Side-chain changes in a nanobody against ClpS

The starting design is a 122-residue nanobody modelled against the helices and an adjoining loop of ClpS, the ATP-dependent Clp protease adapter protein from Pseudomonadota. All structures and binding outcomes here are computed, with none measured by experiment.

Target sequence: MANLPNTTRPADHDTALKPEVAKPKLPPMFKVLLLNDDYTPMEFVVECIERFFNKSREQATQIMLKVHTEGVAVCGVYPQDIAETKMNQVLNYAKAQQHPLQCVVEPA

Starting design: DVQLVESGGGLVQPGGSLRLSCAASGFTLSDYIVGWFRQAPGKEREFIGAIVWSDGITFYAVSVKGRFTISRDNSKNTLYLQMNSLRPEDTAVYYCAAVTFGARMRGGMDYWGQGTLVTVSS

Computed backbone of the complex, before any changes:
């Protein structure tokens, strides 16, 4: 959830209107995608999704299956700086473990 | 020696239900992801859903989620597809397929059945 609700103030016993706070607009959102390749182990893909995208094992396995069967899957949707951080975490971890796993960011 | 055999296809009316079976022989499914695919006339093969045999985690294509359910019976080495609320666009040859869970992410499946025809028509 990228929406940040604004909450109430100390004068909330309702003799005053809540101040008008402009609802923050969501920043532009980006998808972080994993791409299939012929060499990365399935279990490593599940581990990356669990570790870097805060998914349960069930969710991560389902995303891995989508990558395997459909070639690509969305791991999460974030503001641009967070999406790029997630992408780089995956790429760095895959490189350190000598896997060619590809991860990209594109507008949502 | 290694075989997947689908059964349970047939003619069913729109809104009806059908249960497909996929029996494995010559190997056990305990290390496999096993799934269902279908191919309608003139269309490419479409992924339906899959199950990780060892832990029962399932994944479904959006087109069938909520209507189709995958289950397994380990004692019979058999995968099932329960299809509910069938529509004419579900008409296809349905295939069972398997790939070892420890495999690389290469596309495709290692084993395929020969298919069972499902026709949804009034």
């Amino acid at each position: 959830m990228a929406n940040l609700p604004n909450t109430t103030r100390p004068a909330d016993h309702d003799t005053a209107l809540k101040p008008e706070v402009a609802k923050p607009k969501l920043p532009p959102m980006f998808k972080v995608l994993l791409l299939n390749d012929d060499y990365t182990p399935m279990e490593f893909v599940v581990e990356c999704i669990e570790r870097f995208f805060n998914k349960s094992r069930e969710q991560a396995t389902q995303i891995m299956l989508k990558v395997h069967t459909e070639g690509v899957a969305v791991c999460g949707v974030y503001p641009q700086d967070i999406a790029e951080t997630k992408m780089n975490q995956v790429l760095n971890y895959a490189k350190a473990q000598q896997h060619p796993l590809q991860c990209v960011v594109e507008p949502a | 020696d290694v075989q997947l055999v689908e059964s349970g296809g047939g003619l069913v009316q729109p809104g009806g239900s059908l249960r497909l079976s996929c029996a494995a022989s010559g190997f056990t499914l305990s290390d496999y992801i096993v799934g269902w695919f279908r191919q309608a006339p003139g269309k490419e093969r479409e992924f339906i859903g899959a199950i990780v045999w060892s832990d029962g985690i399932t994944f479904y294509a959006v087109s069938v989620k909520g209507r189709f359910t995958i289950s397994r019976d380990n004692s019979k080495n058999t995968l099932y597809l329960q299809m509910n609320s069938l529509r004419p666009e579900d008409t296809a040859v349905y295939y069972c397929a398997a790939v070892t869970f420890g495999a690389r992410m290469r596309g495709g499946m290692d084993y395929w059945g020969q298919g069972t025809l499902v026709t949804v028509s009034s």

Numbering runs sequentially along each chain and follows no antibody scheme. The binder's CDR3 loop lies along target residues N36 to M42, making backbone hydrogen bonds and tucking its M105 into a largely nonpolar pocket. CDR2 rests on the target helix running from R57 past K66, while binder I33 in CDR1 and F47 in the framework add packing. Each trial makes one change to the binder and compares the result with the incumbent, the best design so far.

Trial 1 changes G to D at position 107, in CDR3, where glycine only grazes target N36, D38 and H68. Would this variant bind less well than the incumbent?

Prediction: Yes, less well. No reliable bound arrangement emerges, so the new contacts are unknown. One plausible cause is repulsion between the added negative charge and target D38.

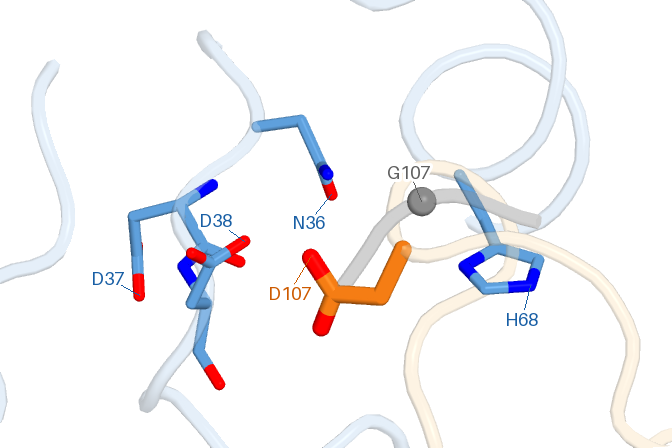
G to D at position 107, laid onto the incumbent's pose, with the old residue gray, the new one orange, and target N36, D37, D38 and H68 blue. The close-ups each come from a single predicted structure, whose polar contacts are dashed; the description keeps to bonds found in a majority of the models.

Trial 2 changes V to E at position 52, in CDR2, where valine lightly brushes target T61 and L65. Does binding get worse or better?

Prediction: Worse, most likely. The variant cannot be placed with confidence. A charged group may be costly to shelter so close to the target's nonpolar L65.

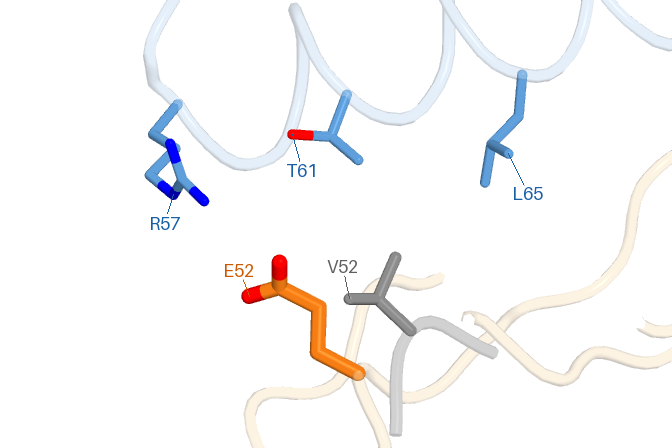
V to E at position 52, with target R57, T61 and L65.

Trial 3 changes I to V at position 57, in CDR2, where isoleucine rests against target E58 and T61. Is there any binding penalty?

Prediction: Yes, a penalty. The bound position becomes uncertain. Valine keeps the branching but has one carbon fewer, which suggests that isoleucine's full reach matters against this helix.

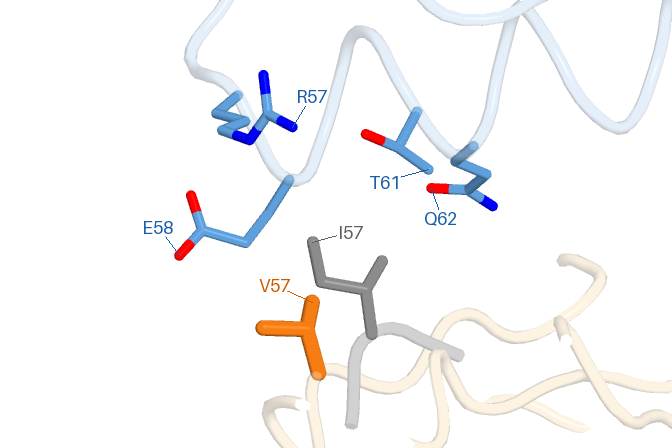
I to V at position 57, with target R57, E58, T61 and Q62.

Trial 4 changes R to N at position 104, in CDR3. The arginine lies against target Y39 and hydrogen-bonds to its backbone. How does the variant compare with the incumbent?

Prediction: It binds comparably. Asparagine loses the hydrogen bond but touches target Y39 and T40, so neither that bond nor the positive charge seems essential. The incumbent keeps arginine.

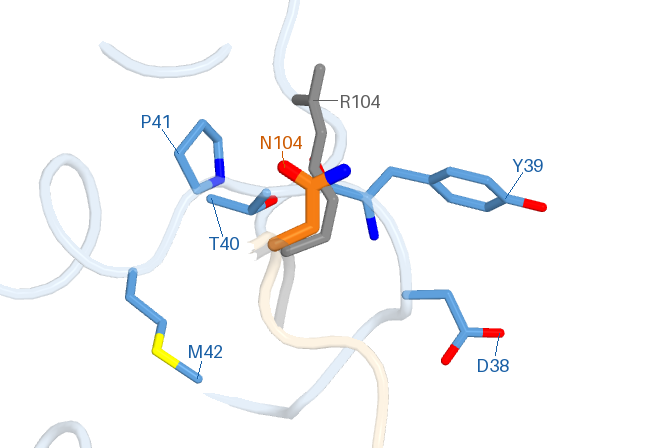
R to N at position 104, with target D38, Y39, T40, P41 and M42.

Trial 5 changes G to Y at position 107, putting an aromatic ring where glycine skims target N36, D38 and H68. Does this favor binding or disfavor it?

Prediction: Neither, it seems. Tyrosine makes only faint contact with the same residues. There appears to be room for bulk here, though the ring finds little to grip.

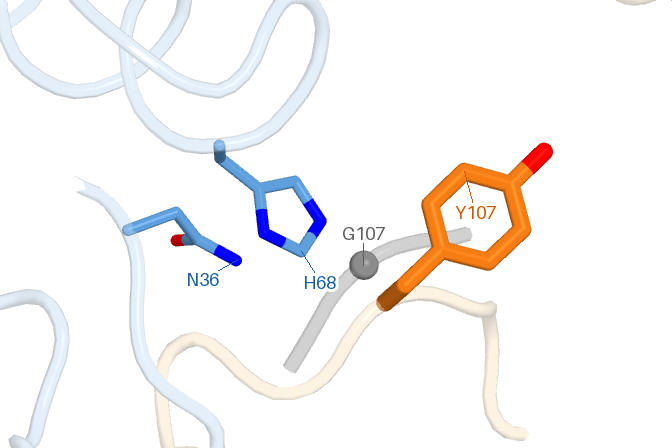
G to Y at position 107, with target N36 and H68.

Trial 6 changes I to Y at position 57, replacing the side chain that leans on target E58 and T61. If this change were made, would binding suffer?

Prediction: Yes, binding would suffer. No dependable pose is found. A long, flat ring may fit poorly where the compact isoleucine meets the helix.

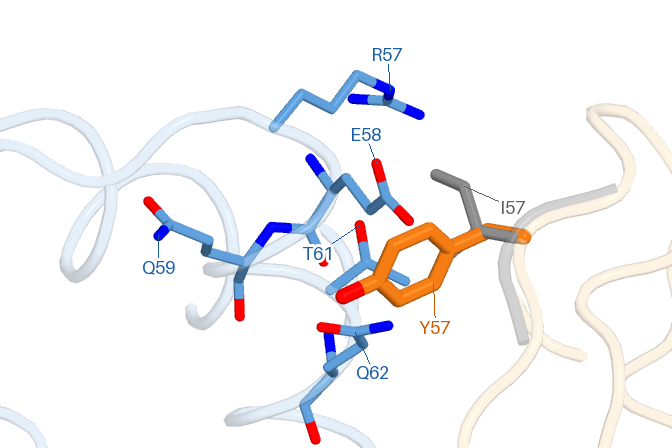
I to Y at position 57, laid onto the incumbent's pose, with target R57, E58, Q59, T61 and Q62.

Trial 7 changes I to F at position 33, in CDR1, where isoleucine contacts target M42 and L65. Would this variant bind less well than the incumbent?

Prediction: Yes, less well. Its placement on the target is unresolved. Both side chains are hydrophobic, so the likelier problem is size or shape, with the ring crowding this nonpolar patch.

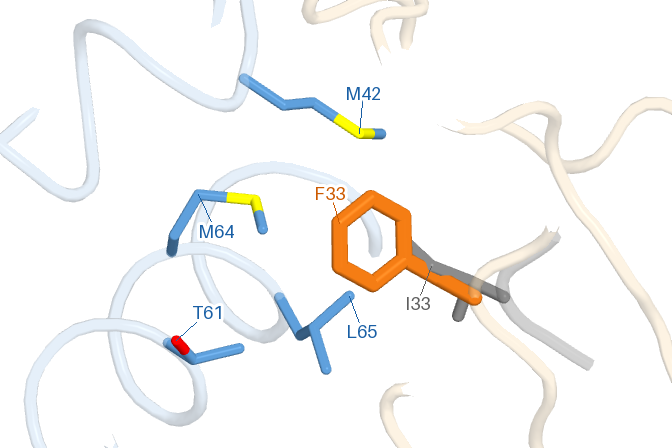
I to F at position 33, with target M42, T61, M64 and L65.

Trial 8 changes G to F at position 107, where glycine is just within reach of target N36, D38 and H68. Is binding worse or better with this variant?

Prediction: Most likely neither. Phenylalanine settles against target T69, E70 and G71. The added packing brings no clear advantage, for reasons the contacts do not reveal, and glycine stays.

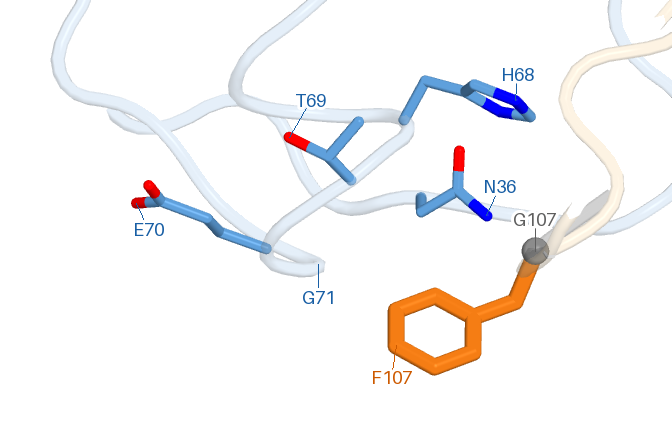
G to F at position 107, with target N36, H68, T69, E70 and G71.

Trial 9 changes M to W at position 105, in CDR3. The methionine nestles among target N36, T40, M42, V45, M64, V67 and H68, and its backbone hydrogen-bonds to N36, T40 and H68. Any binding penalty from this change?

Prediction: Yes, a penalty. The variant has no trustworthy bound model. Methionine is slender and flexible, and the pocket probably cannot take tryptophan's rigid double ring without disturbing the surrounding hydrogen bonds.

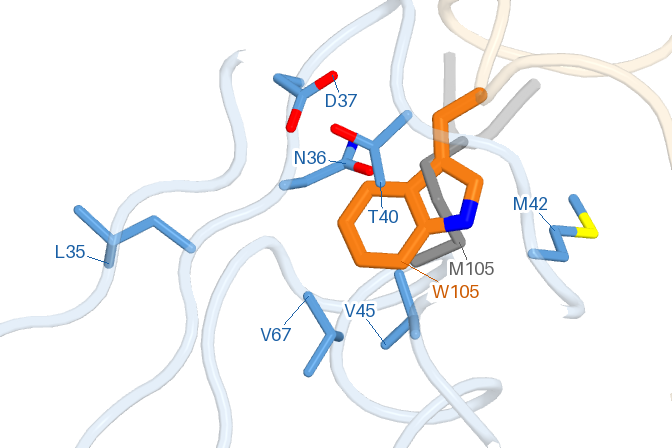
M to W at position 105, with target L35, N36, D37, T40, M42, V45 and V67.

Trial 10 changes I to T at position 57, the binder's contact with target E58 and T61. Following this change, how does binding compare?

Prediction: The variant binds worse than the incumbent. Its pose is uncertain. Threonine is branched like isoleucine but shorter and more polar, so it probably gives up useful nonpolar packing.

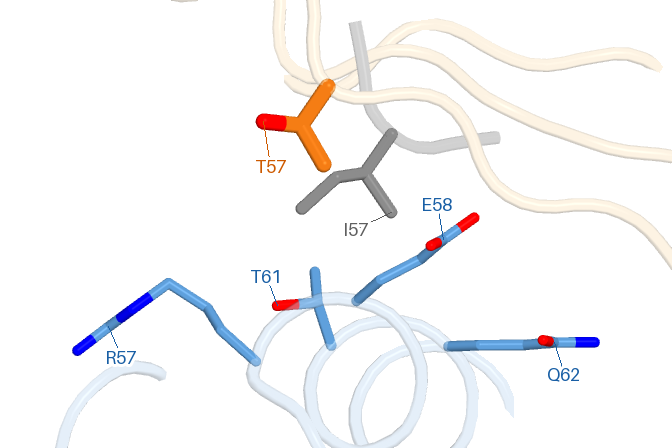
I to T at position 57, with target R57, E58, T61 and Q62.

Trial 11 changes F to W at position 59, in CDR2, where phenylalanine lies across target Q62, L65 and K66. Does this favor binding or disfavor it?

Prediction: It disfavors binding. The new contacts cannot be assigned reliably. An aromatic ring alone is apparently not enough, and the larger one may sit badly along the helix.

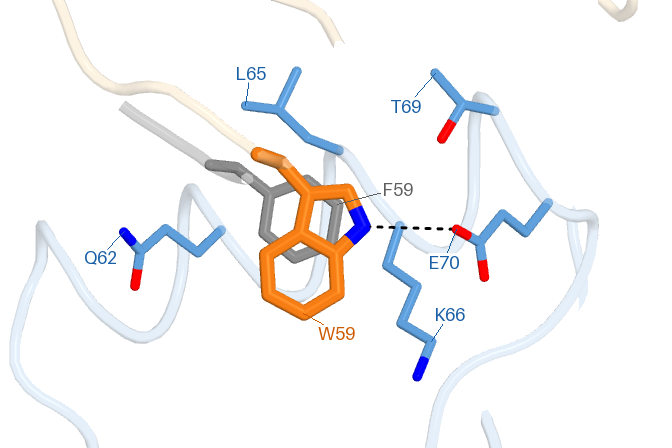
F to W at position 59, with target Q62, L65, K66, T69 and E70.

Trial 12 changes I to K at position 57, bringing a positive charge to where isoleucine meets target E58 and T61. Would binding suffer?

Prediction: Yes, it would suffer. Lysine could in principle pair with target E58, but no convincing pose supports that, and target R57 is also close. With valine, tyrosine and threonine losing too, this site seems to prefer isoleucine's particular nonpolar shape.

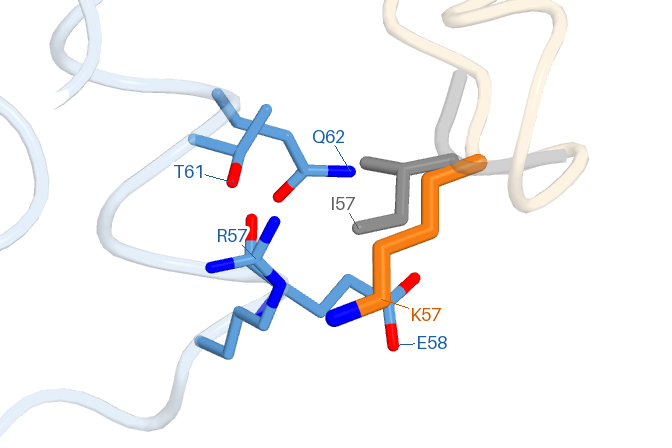
I to K at position 57, laid onto the incumbent's pose, with target R57, E58, T61 and Q62.

Trial 13 changes G to E at position 107, where glycine has only glancing contact with target N36, D38 and H68. Would this variant bind less well than the incumbent?

Prediction: Yes, less well. The complex is too uncertain to read. Both acidic residues lose here while bulkier aromatic ones are tolerated, which points to charge, probably repulsion from target D38.

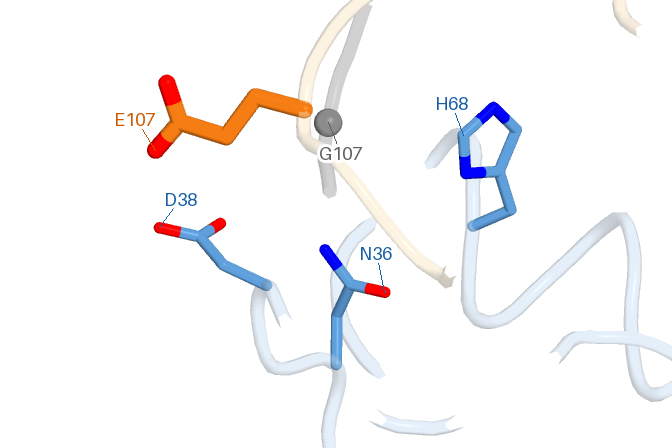
G to E at position 107, with target N36, D38 and H68.

Trial 14 changes G to P at position 107, exchanging the most flexible residue for the most constrained at the edge of target N36, D38 and H68. Does binding get worse or better?

Prediction: Better, most likely. Proline itself still only grazes those residues. Binder R106 gains a backbone-to-backbone hydrogen bond with target D38 and loses its backbone bond to target H68, while binder I57 gains contact with target R57. Proline may help by steadying CDR3 in a suitable shape. This variant becomes the incumbent.

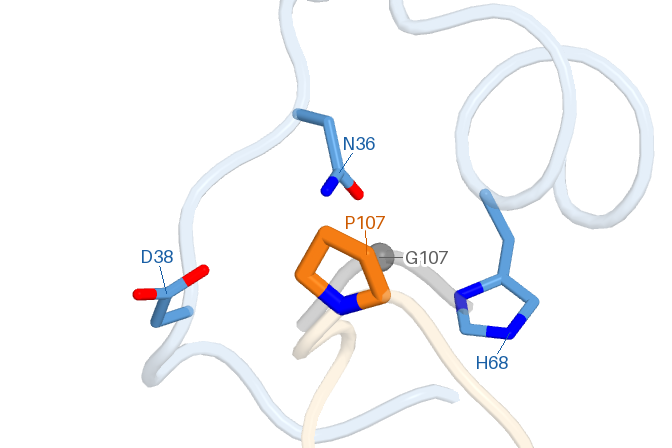
G to P at position 107, with target N36, D38 and H68.

Trial 15 changes R to W at position 104. In the incumbent, arginine touches target Y39 and P41 and hydrogen-bonds to the Y39 backbone. Is there any binding penalty?

Prediction: Yes, a large penalty. No credible bound arrangement is found. Since asparagine does without the charge and the hydrogen bond in trial 4, tryptophan's rigid bulk against the target loop is the likelier cause.

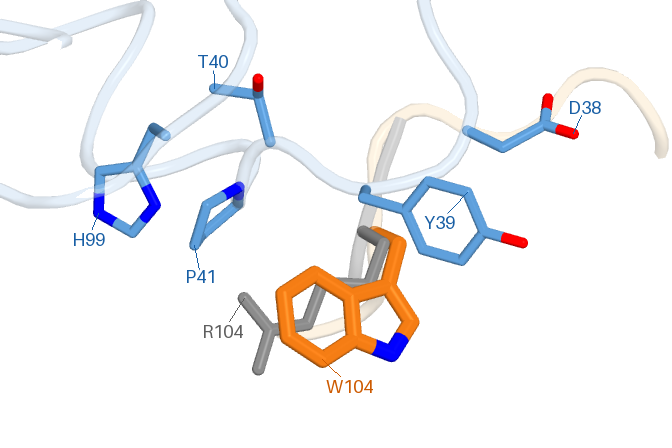
R to W at position 104, with target D38, Y39, T40, P41 and H99.

Trial 16 changes M to F at position 105. Methionine now sits among target N36, M42, V45, M64, V67 and H68, with backbone bonds to N36, T40 and H68. How does the variant compare with the incumbent?

Prediction: It binds far worse. Its position on the target is unsettled. Both aromatic replacements lose, suggesting that a flexible, unbranched chain suits the way this binder enters the pocket.

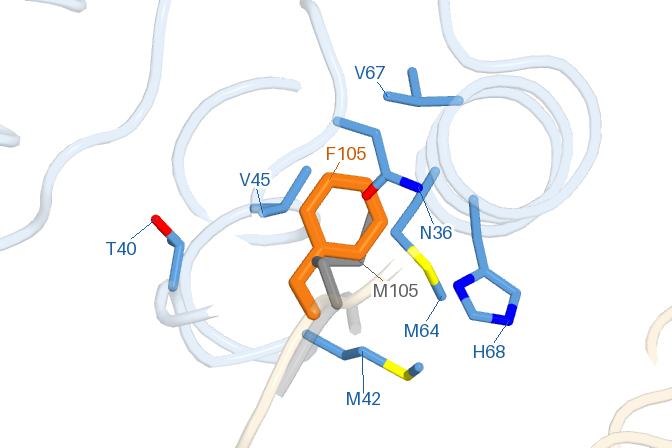
M to F at position 105, with target N36, T40, M42, V45, M64, V67 and H68.

Trial 17 changes P to K at position 107, where proline lightly touches target N36, D38 and H68. Does this favor binding or disfavor it?

Prediction: Neither, it seems. Lysine makes a backbone hydrogen bond to target D38. Binder R106 loses its backbone bond with D38 and takes over the bond to target H68 from binder M105. A positive charge near the acidic target loop may offset the lost rigidity. Proline stays in the incumbent.

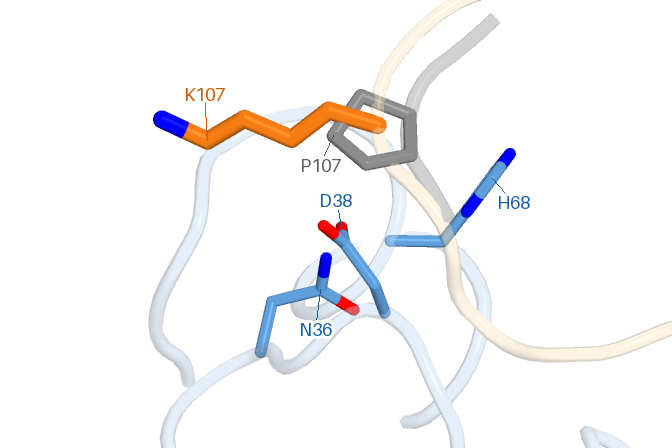
P to K at position 107, with target N36, D38 and H68.

Trial 18 changes D to E at position 55, in CDR2, where aspartate forms a salt bridge with target R57. If this change were made, would binding suffer?

Prediction: No, binding would actually improve. Glutamate keeps the same salt bridge, so the contacts alone do not explain the gain. Its extra carbon may let the charges meet with less strain. The new incumbent carries E55 along with P107.

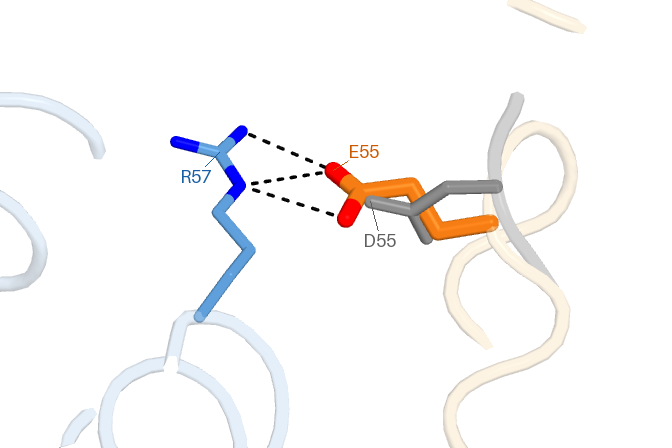
D to E at position 55, with target R57.

Trial 19 changes A to G at position 103, in CDR3, where alanine shares a backbone-to-backbone hydrogen bond with target M42. Would this variant bind less well than the incumbent?

Prediction: No, it would bind far better. Glycine keeps that bond, and the backbone bond to target H68 passes from binder M105 to R106. This exchange hardly accounts for so large a gain. Glycine may allow a backbone turn that is awkward for alanine. The change is kept.

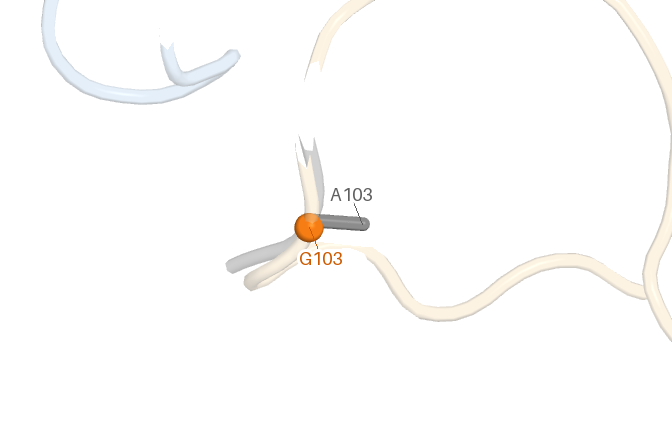
A to G at position 103, with no target residue near enough to be drawn.

The best design overall combines D to E at position 55, A to G at position 103 and G to P at position 107. It is predicted to bind far better than the starting design, and its interface is modelled with confidence.

Final design: DVQLVESGGGLVQPGGSLRLSCAASGFTLSDYIVGWFRQAPGKEREFIGAIVWSEGITFYAVSVKGRFTISRDNSKNTLYLQMNSLRPEDTAVYYCAAVTFGGRMRPGMDYWGQGTLVTVSS

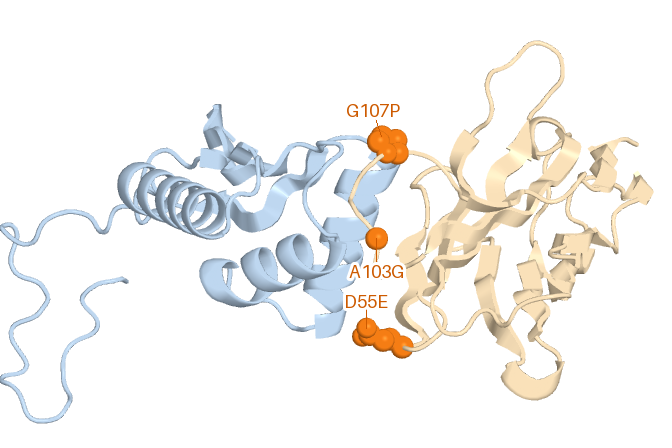
The final complex, with the target pale blue, the binder pale orange and the side chains that differ from the start as orange spheres.

Against this target, the predictions favor a CDR3 that hydrogen-bonds through its backbone to target N36, D38, T40, M42 and H68 and places binder M105 in the pocket lined by target M42, V45, M64 and V67. Around that anchor, they prefer glycine to alanine at position 103, accept arginine or asparagine at 104, and favor proline at 107, with lysine about as good.

Along the target helix, they favor glutamate at binder position 55 to pair with target R57, isoleucine at 33 and 57, and phenylalanine at 59. Binder F47, T58 and F101 also contribute contacts, though no trial varies them.

The predictions argue against acidic residues at binder position 107, glutamate at 52, and shorter, polar or bulkier substitutes at 57. They also disfavor aromatic rings at 33 and 105 and tryptophan at 59 and 104. The modelled gains appear to come from adjusting loop shape and salt-bridge reach while keeping the fitted hydrophobic side chains as they are.